The surface our binder covers is one face of a helix in a DUF4219 domain-containing protein from Aculeata. It begins with an asparagine and small nonpolar side chains, continues through a hydrophobic middle, and ends among charged residues. The binder is a helical miniprotein of 93 residues. Every structure and every verdict on binding here comes from computation, and none from experiment.

Here is the target: MNFGNAHQIEKLNEGNYESWKIQMKSVLRYNELWGYVNGTIVKTENNAVGIVWALKDEKALDLIILSLHKSQFNHIKRADTSLKAWEALKSVYESQGPMRQCVLFKQLYRMRKEEN

And here is the starting binder: SELEELIEALKEFTLDTAEYAAELYLENEKRGNDEEIRDLINDFAEKILDFGRFVRKVGKSDDPELRKELKEETKEFLKALAEFLRELEELQQ

Predicted complex (target, then binder):
């Protein structure tokens, strides 16, 4: 499997976000694009240097889009940078994840305590 | 396909050309920031960006008219690159 090819990962749907995130981050890192997506490489120039940023960010955004099932396009329809697209998906899928995990851990802890 | 391979090659070429232009810009800035050379580089950089976005657009589309335009736009870009290199050499004499 070519780790740099977004077509080789399962497209994002409502049930696979955590797996998709791991794989997509790996694809972006392999392509040297993760810094654009996570915001550590920022556009600071409106000269010849700035066009490199624009073309790289557009490549990163294209890879994210290619990794999405079409049911997910509305989440990122206003995202004109790879960072904005990534954060939009994160907002949809991670805003409830930590609370749900806390609830699940509390349930599992109670079950173990009652068995003992 | 042959077209998909060409589009990927043109994307790579466009990024390589953009990185080259960025290096030239930074070098000119270090050497005293010659205004004519700076403006020449920035004008060419716009052509690189326009061409790169066109290649990306063709890669996303099934429109046969865009596919026909790819050859002509590539020729025009290569002409722009050749003119840029000639003008840059003249300004550095």
């Amino acid at each position: 499997m070519n780790f740099g090819n977004a077509h080789q990962i399962e497209k994002l749907n409502e049930g696979n976000y955590e797996s998709w995130k791991i794989q997509m981050k790996s694809v972006l890192r392999y392509n040297e694009l993760w810094g654009y997506v996570n915001g550590t490489i920022v556009k600071t120039e409106n000269n010849a240097v700035g066009i490199v940023w624009a073309l790289k960010d557009e490549k990163a955004l294209d890879l994210i889009i290619l990794s999405l099932h079409k049911s997910q396009f509305n989440h990122i329809k206003r995202a004109d940078t790879s960072l904005k697209a990534w954060e939009a998906l994160k907002s949809v899928y991670e805003s409830q994840g930590p609370m749900r995990q806390c609830v699940l851990f509390k349930q599992l802890y109670r079950m173990r305590k009652e068995e003992n | 396909s042959e077209l998909e391979e060409l589009i990927e090659a043109l994307k790579e070429f466009t990024l390589d050309t953009a990185e080259y232009a960025a290096e030239l810009y930074l070098e000119n800035e270090k050497r005293g920031n010659d205004e004519e050379i700076r403006d020449l580089i920035n004008d060419f950089a716009e052509k690189i960006l326009d061409f790169g976005r066109f290649v990306r657009k063709v890669g996303k589309s099934d429109d046969p008219e865009l596919r026909k335009e790819l050859k002509e736009e590539t020729k025009e870009f290569l002409k722009a690159l050749a003119e840029f290199l000639r003008e840059l050499e003249e300004l550095q004499q």

The binder lays its first two helices along the target's helix. They meet target N47, A48 and V49 at one end, cover I51, V52 and L55 in the middle, and form salt bridges with target K56, E58 and D62 toward the other end. Each variant is built on the best design so far, the incumbent, and compared with it.

We begin with E19->R. This glutamate in the binder's first helix rests on target V52 and pairs with target K56. The variant ranks worse, and no reliable bound arrangement emerges. The likely trouble is the charge reversal, which puts a positive side chain opposite a lysine.

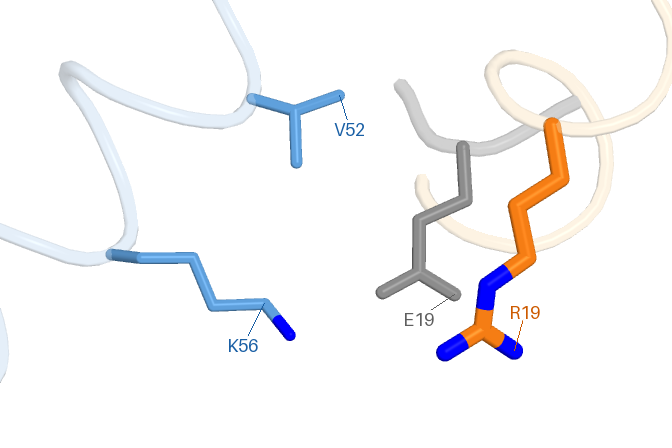
E19->R near target V52 and K56, with the variant laid onto the earlier design's pose, the old side chain in gray, the new one in orange and target residues in blue. In every panel, a dashed line is a polar contact in that particular model; the text goes by what most predictions agree on, which may be fewer bonds.

Next comes A45->V/R56->L, in the second helix. Binder A45 sits against target A48 and I51, while binder R56 lies along target E58 and bridges to D62. The result is a predicted loss, again with an uncertain pose. Leucine cannot form the salt bridge and valine may crowd a close fit, but we cannot separate the two effects.

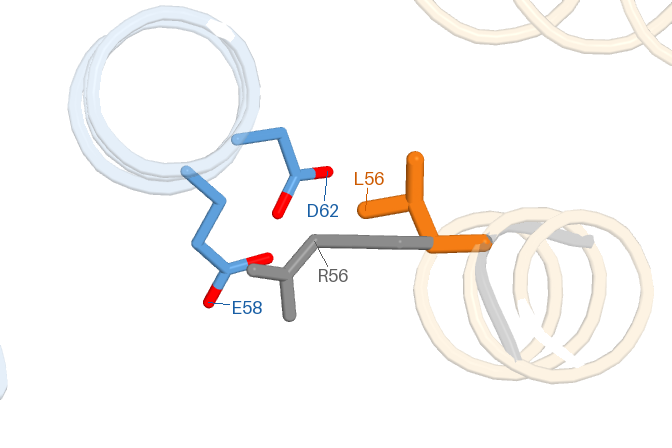
R56->L near target E58 and D62, with the variant laid onto the earlier design's pose.

Now take Y25->K/L49->V. The binder's tyrosine lies against target N47 and A48 and hydrogen-bonds to N47, and its leucine covers target I51 and L55. Predicted binding is reduced, and the binder finds no convincing placement. Valine may be too short for the hydrophobic middle, or lysine may suit its site poorly.

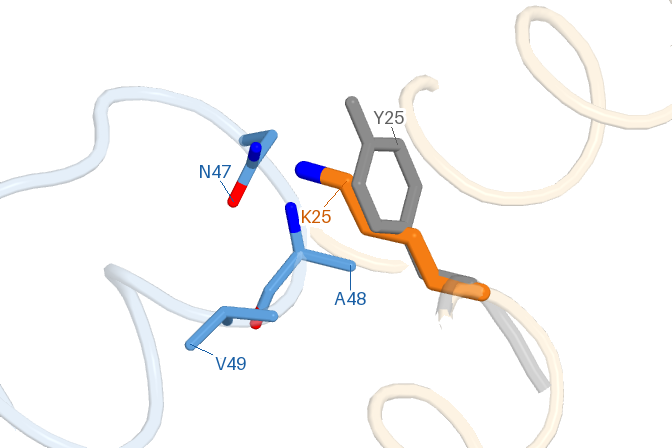
Y25->K near target N47, A48 and V49, with the variant laid onto the earlier design's pose.

With I41->V/R56->K, both substitutions are conservative. Binder I41 only grazes target A48, and R56 is the arginine paired with target D62. This variant ranks worse and has no dependable pose. Lysine keeps the charge but lacks arginine's reach and broad hydrogen-bonding group, which could matter, though the valine may contribute too.

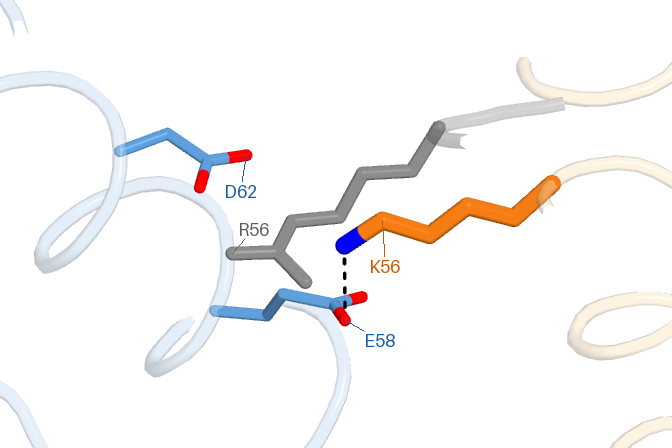
R56->K beside target E58 and D62.

Consider Y25->S, which removes the binder ring lying against target N47 and A48. The predicted gain is large, and this becomes the incumbent. The serine hydrogen-bonds to target N46, in the loop just before the helix, and binder E29 now does so too. Binder N42 gives up its hydrogen bond to the backbone of target A48. Plausibly, a small hydroxyl side chain lets this end of the binder settle against the loop.

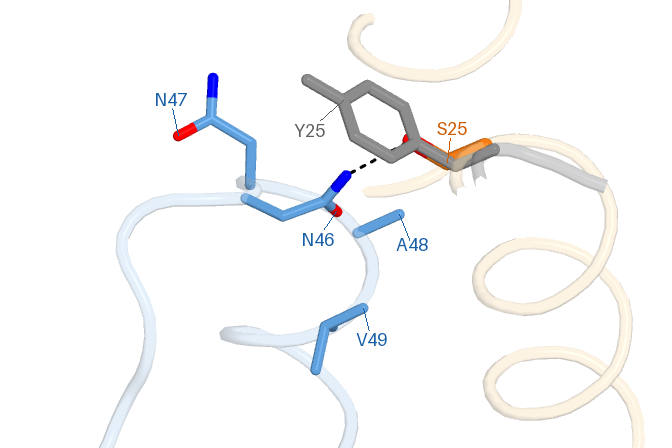
Y25->S beside target N46, N47, A48 and V49.

We turn to R56->Q, at the binder arginine that lies along target E58 and bridges to D62. The variant ranks far worse. Glutamine makes only glancing contact with target E58, K59 and D62, and binder N42 comes away from target N47. With just one substitution, we can infer that a neutral polar group is a poor replacement for arginine on this acidic patch.

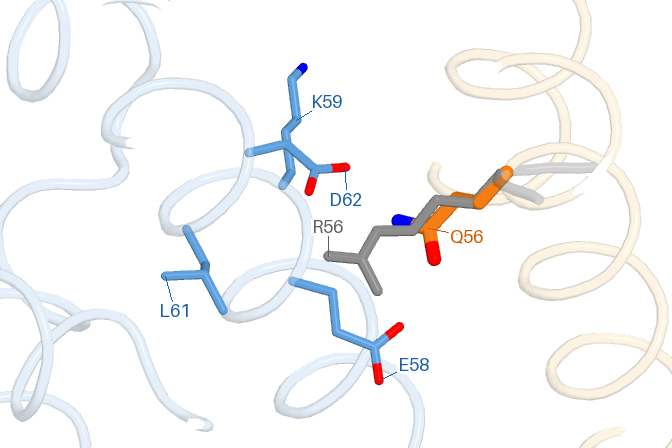
R56->Q beside target E58, K59, L61 and D62.

In E12->D/L15->I, binder E12 starts with no lasting target contact, while binder L15 rests on target L55 and K56. The pair is predicted to boost binding, and both substitutions are carried forward. The aspartate forms a salt bridge with target K59, the isoleucine keeps the contact with K56 but not L55, and binder A18 meets target V52. The added charge pair is an appealing explanation, although neither substitution is tested alone.

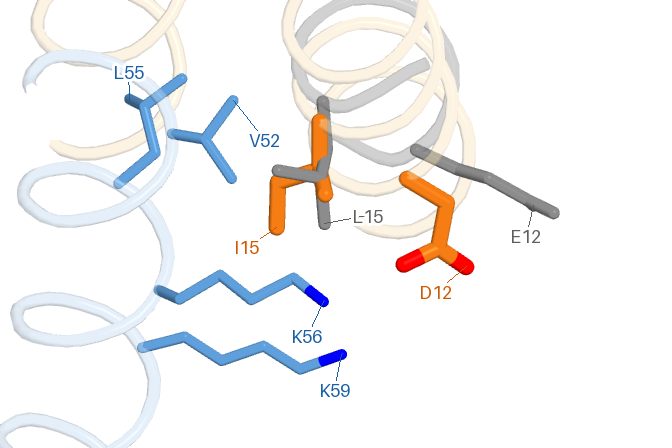
L15->I and E12->D beside target V52, L55, K56 and K59.

Then there is R56->V. In the current incumbent, this binder arginine forms salt bridges with both target E58 and D62. Predicted binding is reduced. Valine scarcely reaches D62, and the first helix suffers as well: binder D12 loses target K59, binder A18 loses target V52, and binder A22 loses target A48. The arginine's long, charged reach may help hold the whole binder in position.

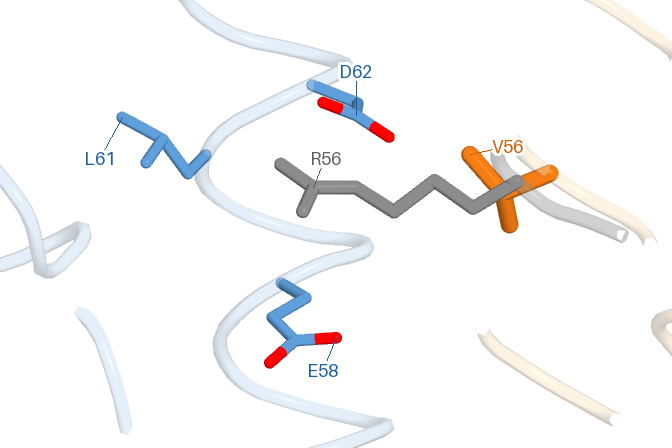
R56->V beside target E58, L61 and D62.

S25->N changes the binder serine that hydrogen-bonds to target N46. Here we get a large predicted loss, with no trustworthy pose. Asparagine can also form hydrogen bonds, so polarity alone seems insufficient. The site probably depends on serine's small size and the exact placement of its hydroxyl.

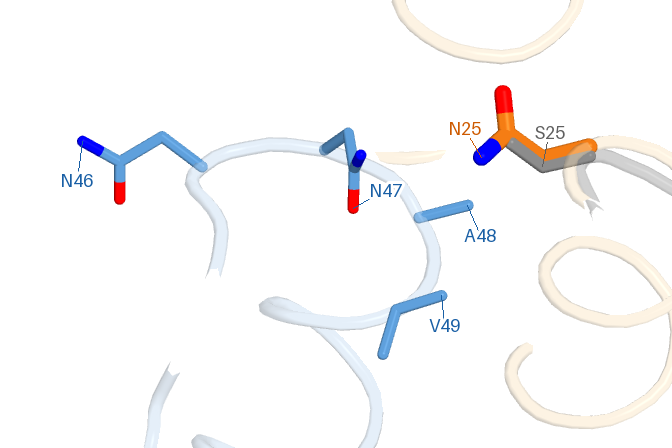
S25->N beside target N46, N47, A48 and V49.

The variant D16->A/I48->A brings in two alanines. Binder D16 has no persistent target contact, and binder I48 just brushes target L55. It ranks better and takes over as the incumbent. The alanines touch no more than their predecessors did, but binder I15 now rests on target L55 and binder E46 on target I51, while binder A18 leaves target V52. The helices may have settled a little differently, though the contacts do not reveal which substitution is responsible.

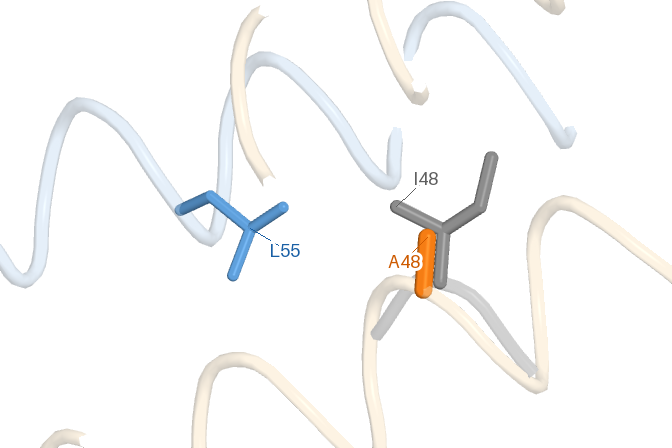
Binder I48->A beside target L55.

Now for A22->M/A48->F, both on the binder. Its A22 nestles against target A48 and V49, and its own A48 lightly touches target L55. Predicted binding is sharply reduced, and the pose becomes uncertain. Both side chains grow considerably, so crowding is a reasonable guess, at either position or at both.

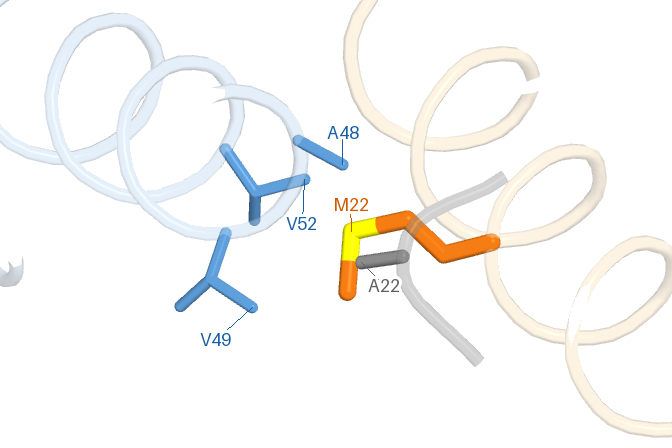
A22->M beside target A48, V49 and V52.

R53->E alters the binder arginine that lies against target E58 and forms a salt bridge with it. This is predicted to diminish binding. The new glutamate holds no steady contact with the target, as we might expect when an attractive pair becomes two like charges.

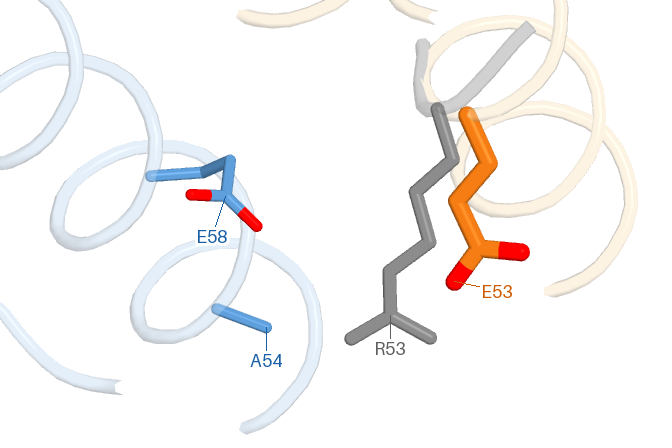
R53->E beside target A54 and E58.

In N42->Q/A45->L, binder N42 touches target N47 and binder A45 touches target A48. The variant ranks worse. Glutamine keeps the N47 contact and leucine adds target I51. In the first helix, binder I15 and E19 now lean on target K59 and K56 respectively, but binder E19 leaves target V52, binder A22 leaves target V49, and the S25 hydrogen bond to target N46 disappears. Extra bulk on the second helix may be pushing the first out of place.

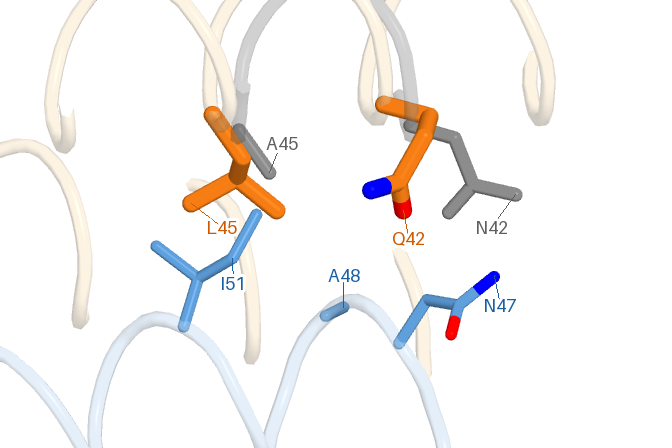
A45->L and N42->Q beside target N47, A48 and I51.

E89->G takes us to the binder's third helix, at a glutamate with no regular target contact. Predicted binding is essentially unchanged, and the incumbent stays. Glycine makes no contact either. It tends to weaken helices, but so near the end of the chain that may matter little.

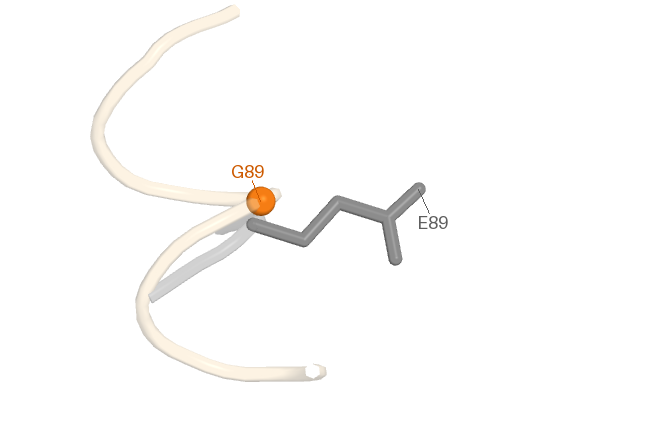
E89->G, with no target residue close enough to be drawn.

Next is I15->Y/E19->D. Binder I15 covers target L55 and K56, and binder E19 rests on target V52 while pairing with K56. The outcome is a large predicted loss. Tyrosine touches L55 and K59, and aspartate keeps the K56 salt bridge but loses V52. Also gone are the contacts of binder D12 with target K59, binder A22 with target A48, and binder E46 with target I51. A bulky ring, a shortened acid, or the two together may disturb how the binder sits.

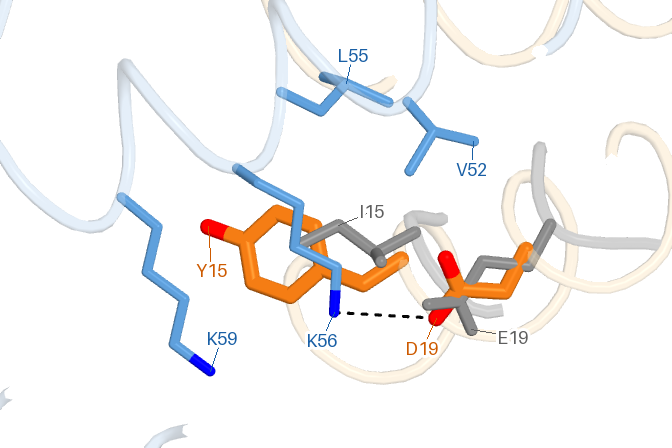
I15->Y and E19->D beside target V52, L55, K56 and K59.

With K11->T, we change a binder lysine that forms a salt bridge with target D62 in the incumbent. The variant ranks about the same and is not kept. Threonine has no sustained target contact, so that bridge appears dispensable, perhaps because binder R56 and K60 already engage the same aspartate.

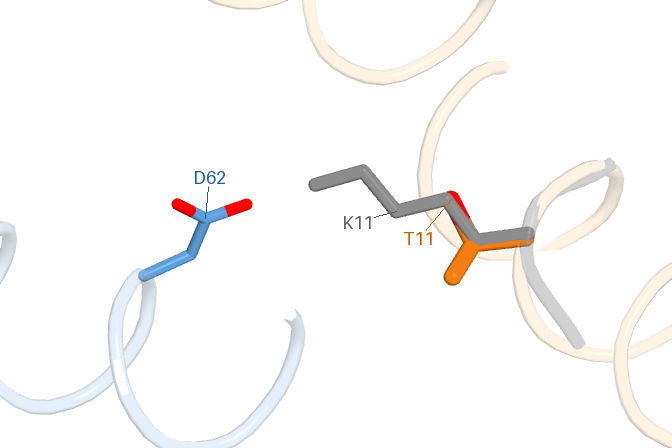
K11->T beside target D62.

Take A21->L/L26->W. Binder A21 skims target A48, and binder L26 lies against target V49. This variant ranks far worse. The new leucine still only skims A48, and the tryptophan makes no stable contact. Binder A18 regains target V52, but binder S25 loses its hydrogen bond to target N46 and binder E46 leaves target I51. The added bulk seems to unsettle the loop end without supplying useful packing, though we cannot assign that to one substitution.

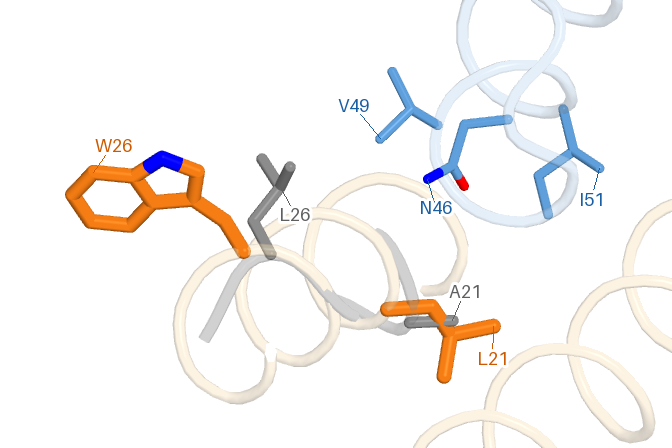
L26->W and A21->L beside target N46, V49 and I51.

In R53->Y/K60->H, binder R53 is paired with target E58 and binder K60 with target D62. Predicted binding is reduced. Tyrosine still lies against E58 and histidine hydrogen-bonds to D62, but neither forms a salt bridge. This suggests that the acidic patch prefers positive charge to contact alone.

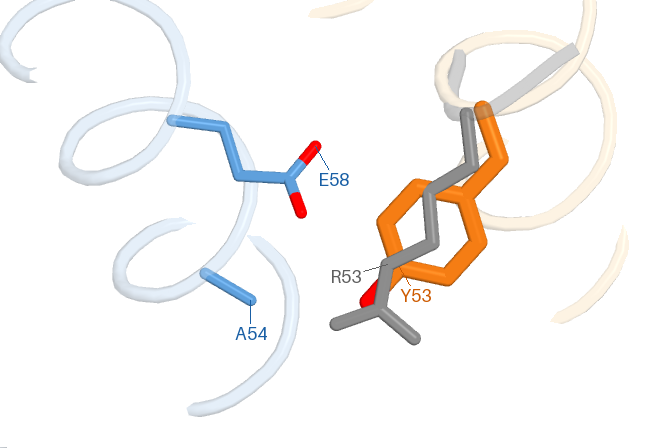
R53->Y beside target A54 and E58.

The best design overall is therefore the one reached with D16->A/I48->A, carrying E12->D/L15->I/D16->A/Y25->S/I48->A relative to the start. It ranks far better than the starting binder, and its interface is predicted with confidence.

Here is its sequence: SELEELIEALKDFTIATAEYAAELSLENEKRGNDEEIRDLINDFAEKALDFGRFVRKVGKSDDPELRKELKEETKEFLKALAEFLRELEELQQ

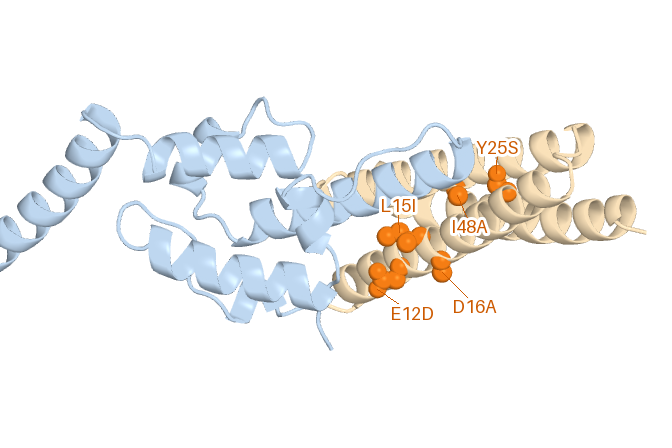
The whole final complex, with the target in pale blue, the binder in pale orange, and the side chains that differ from the start as orange spheres.

So what does this target want from a binder? At the loop end, the predictions favor serine at binder position 25, hydrogen-bonding to target N46 alongside binder E29. That serine does far better than either tyrosine or asparagine.

Along the nonpolar stretch, they favor a close fit with modest side chains. Binder A22 and A45 sit against target A48, binder L26 covers target V49, and binder I15 and L49 meet target L55, with L49 also on I51. Variants that enlarge binder positions 15, 21, 22, 26, 42, 45 or 48 all rank worse, although each carries two substitutions, so the warning against bulk is a general one.

At the charged end, the predictions favor complementary charges: binder D12 opposite target K59, binder E19 opposite target K56, and binder R53, R56 and K60 facing target E58 and D62. Arginine looks especially valuable at binder position 56, where every variant that replaces it ranks worse, whereas binder K11 and the distant E89 tolerate the changes tried. What the predictions advise against is reversing the charge at binder positions 19 or 53, neutralizing the basic residues of the second helix, and crowding the snug fit over the target's small side chains.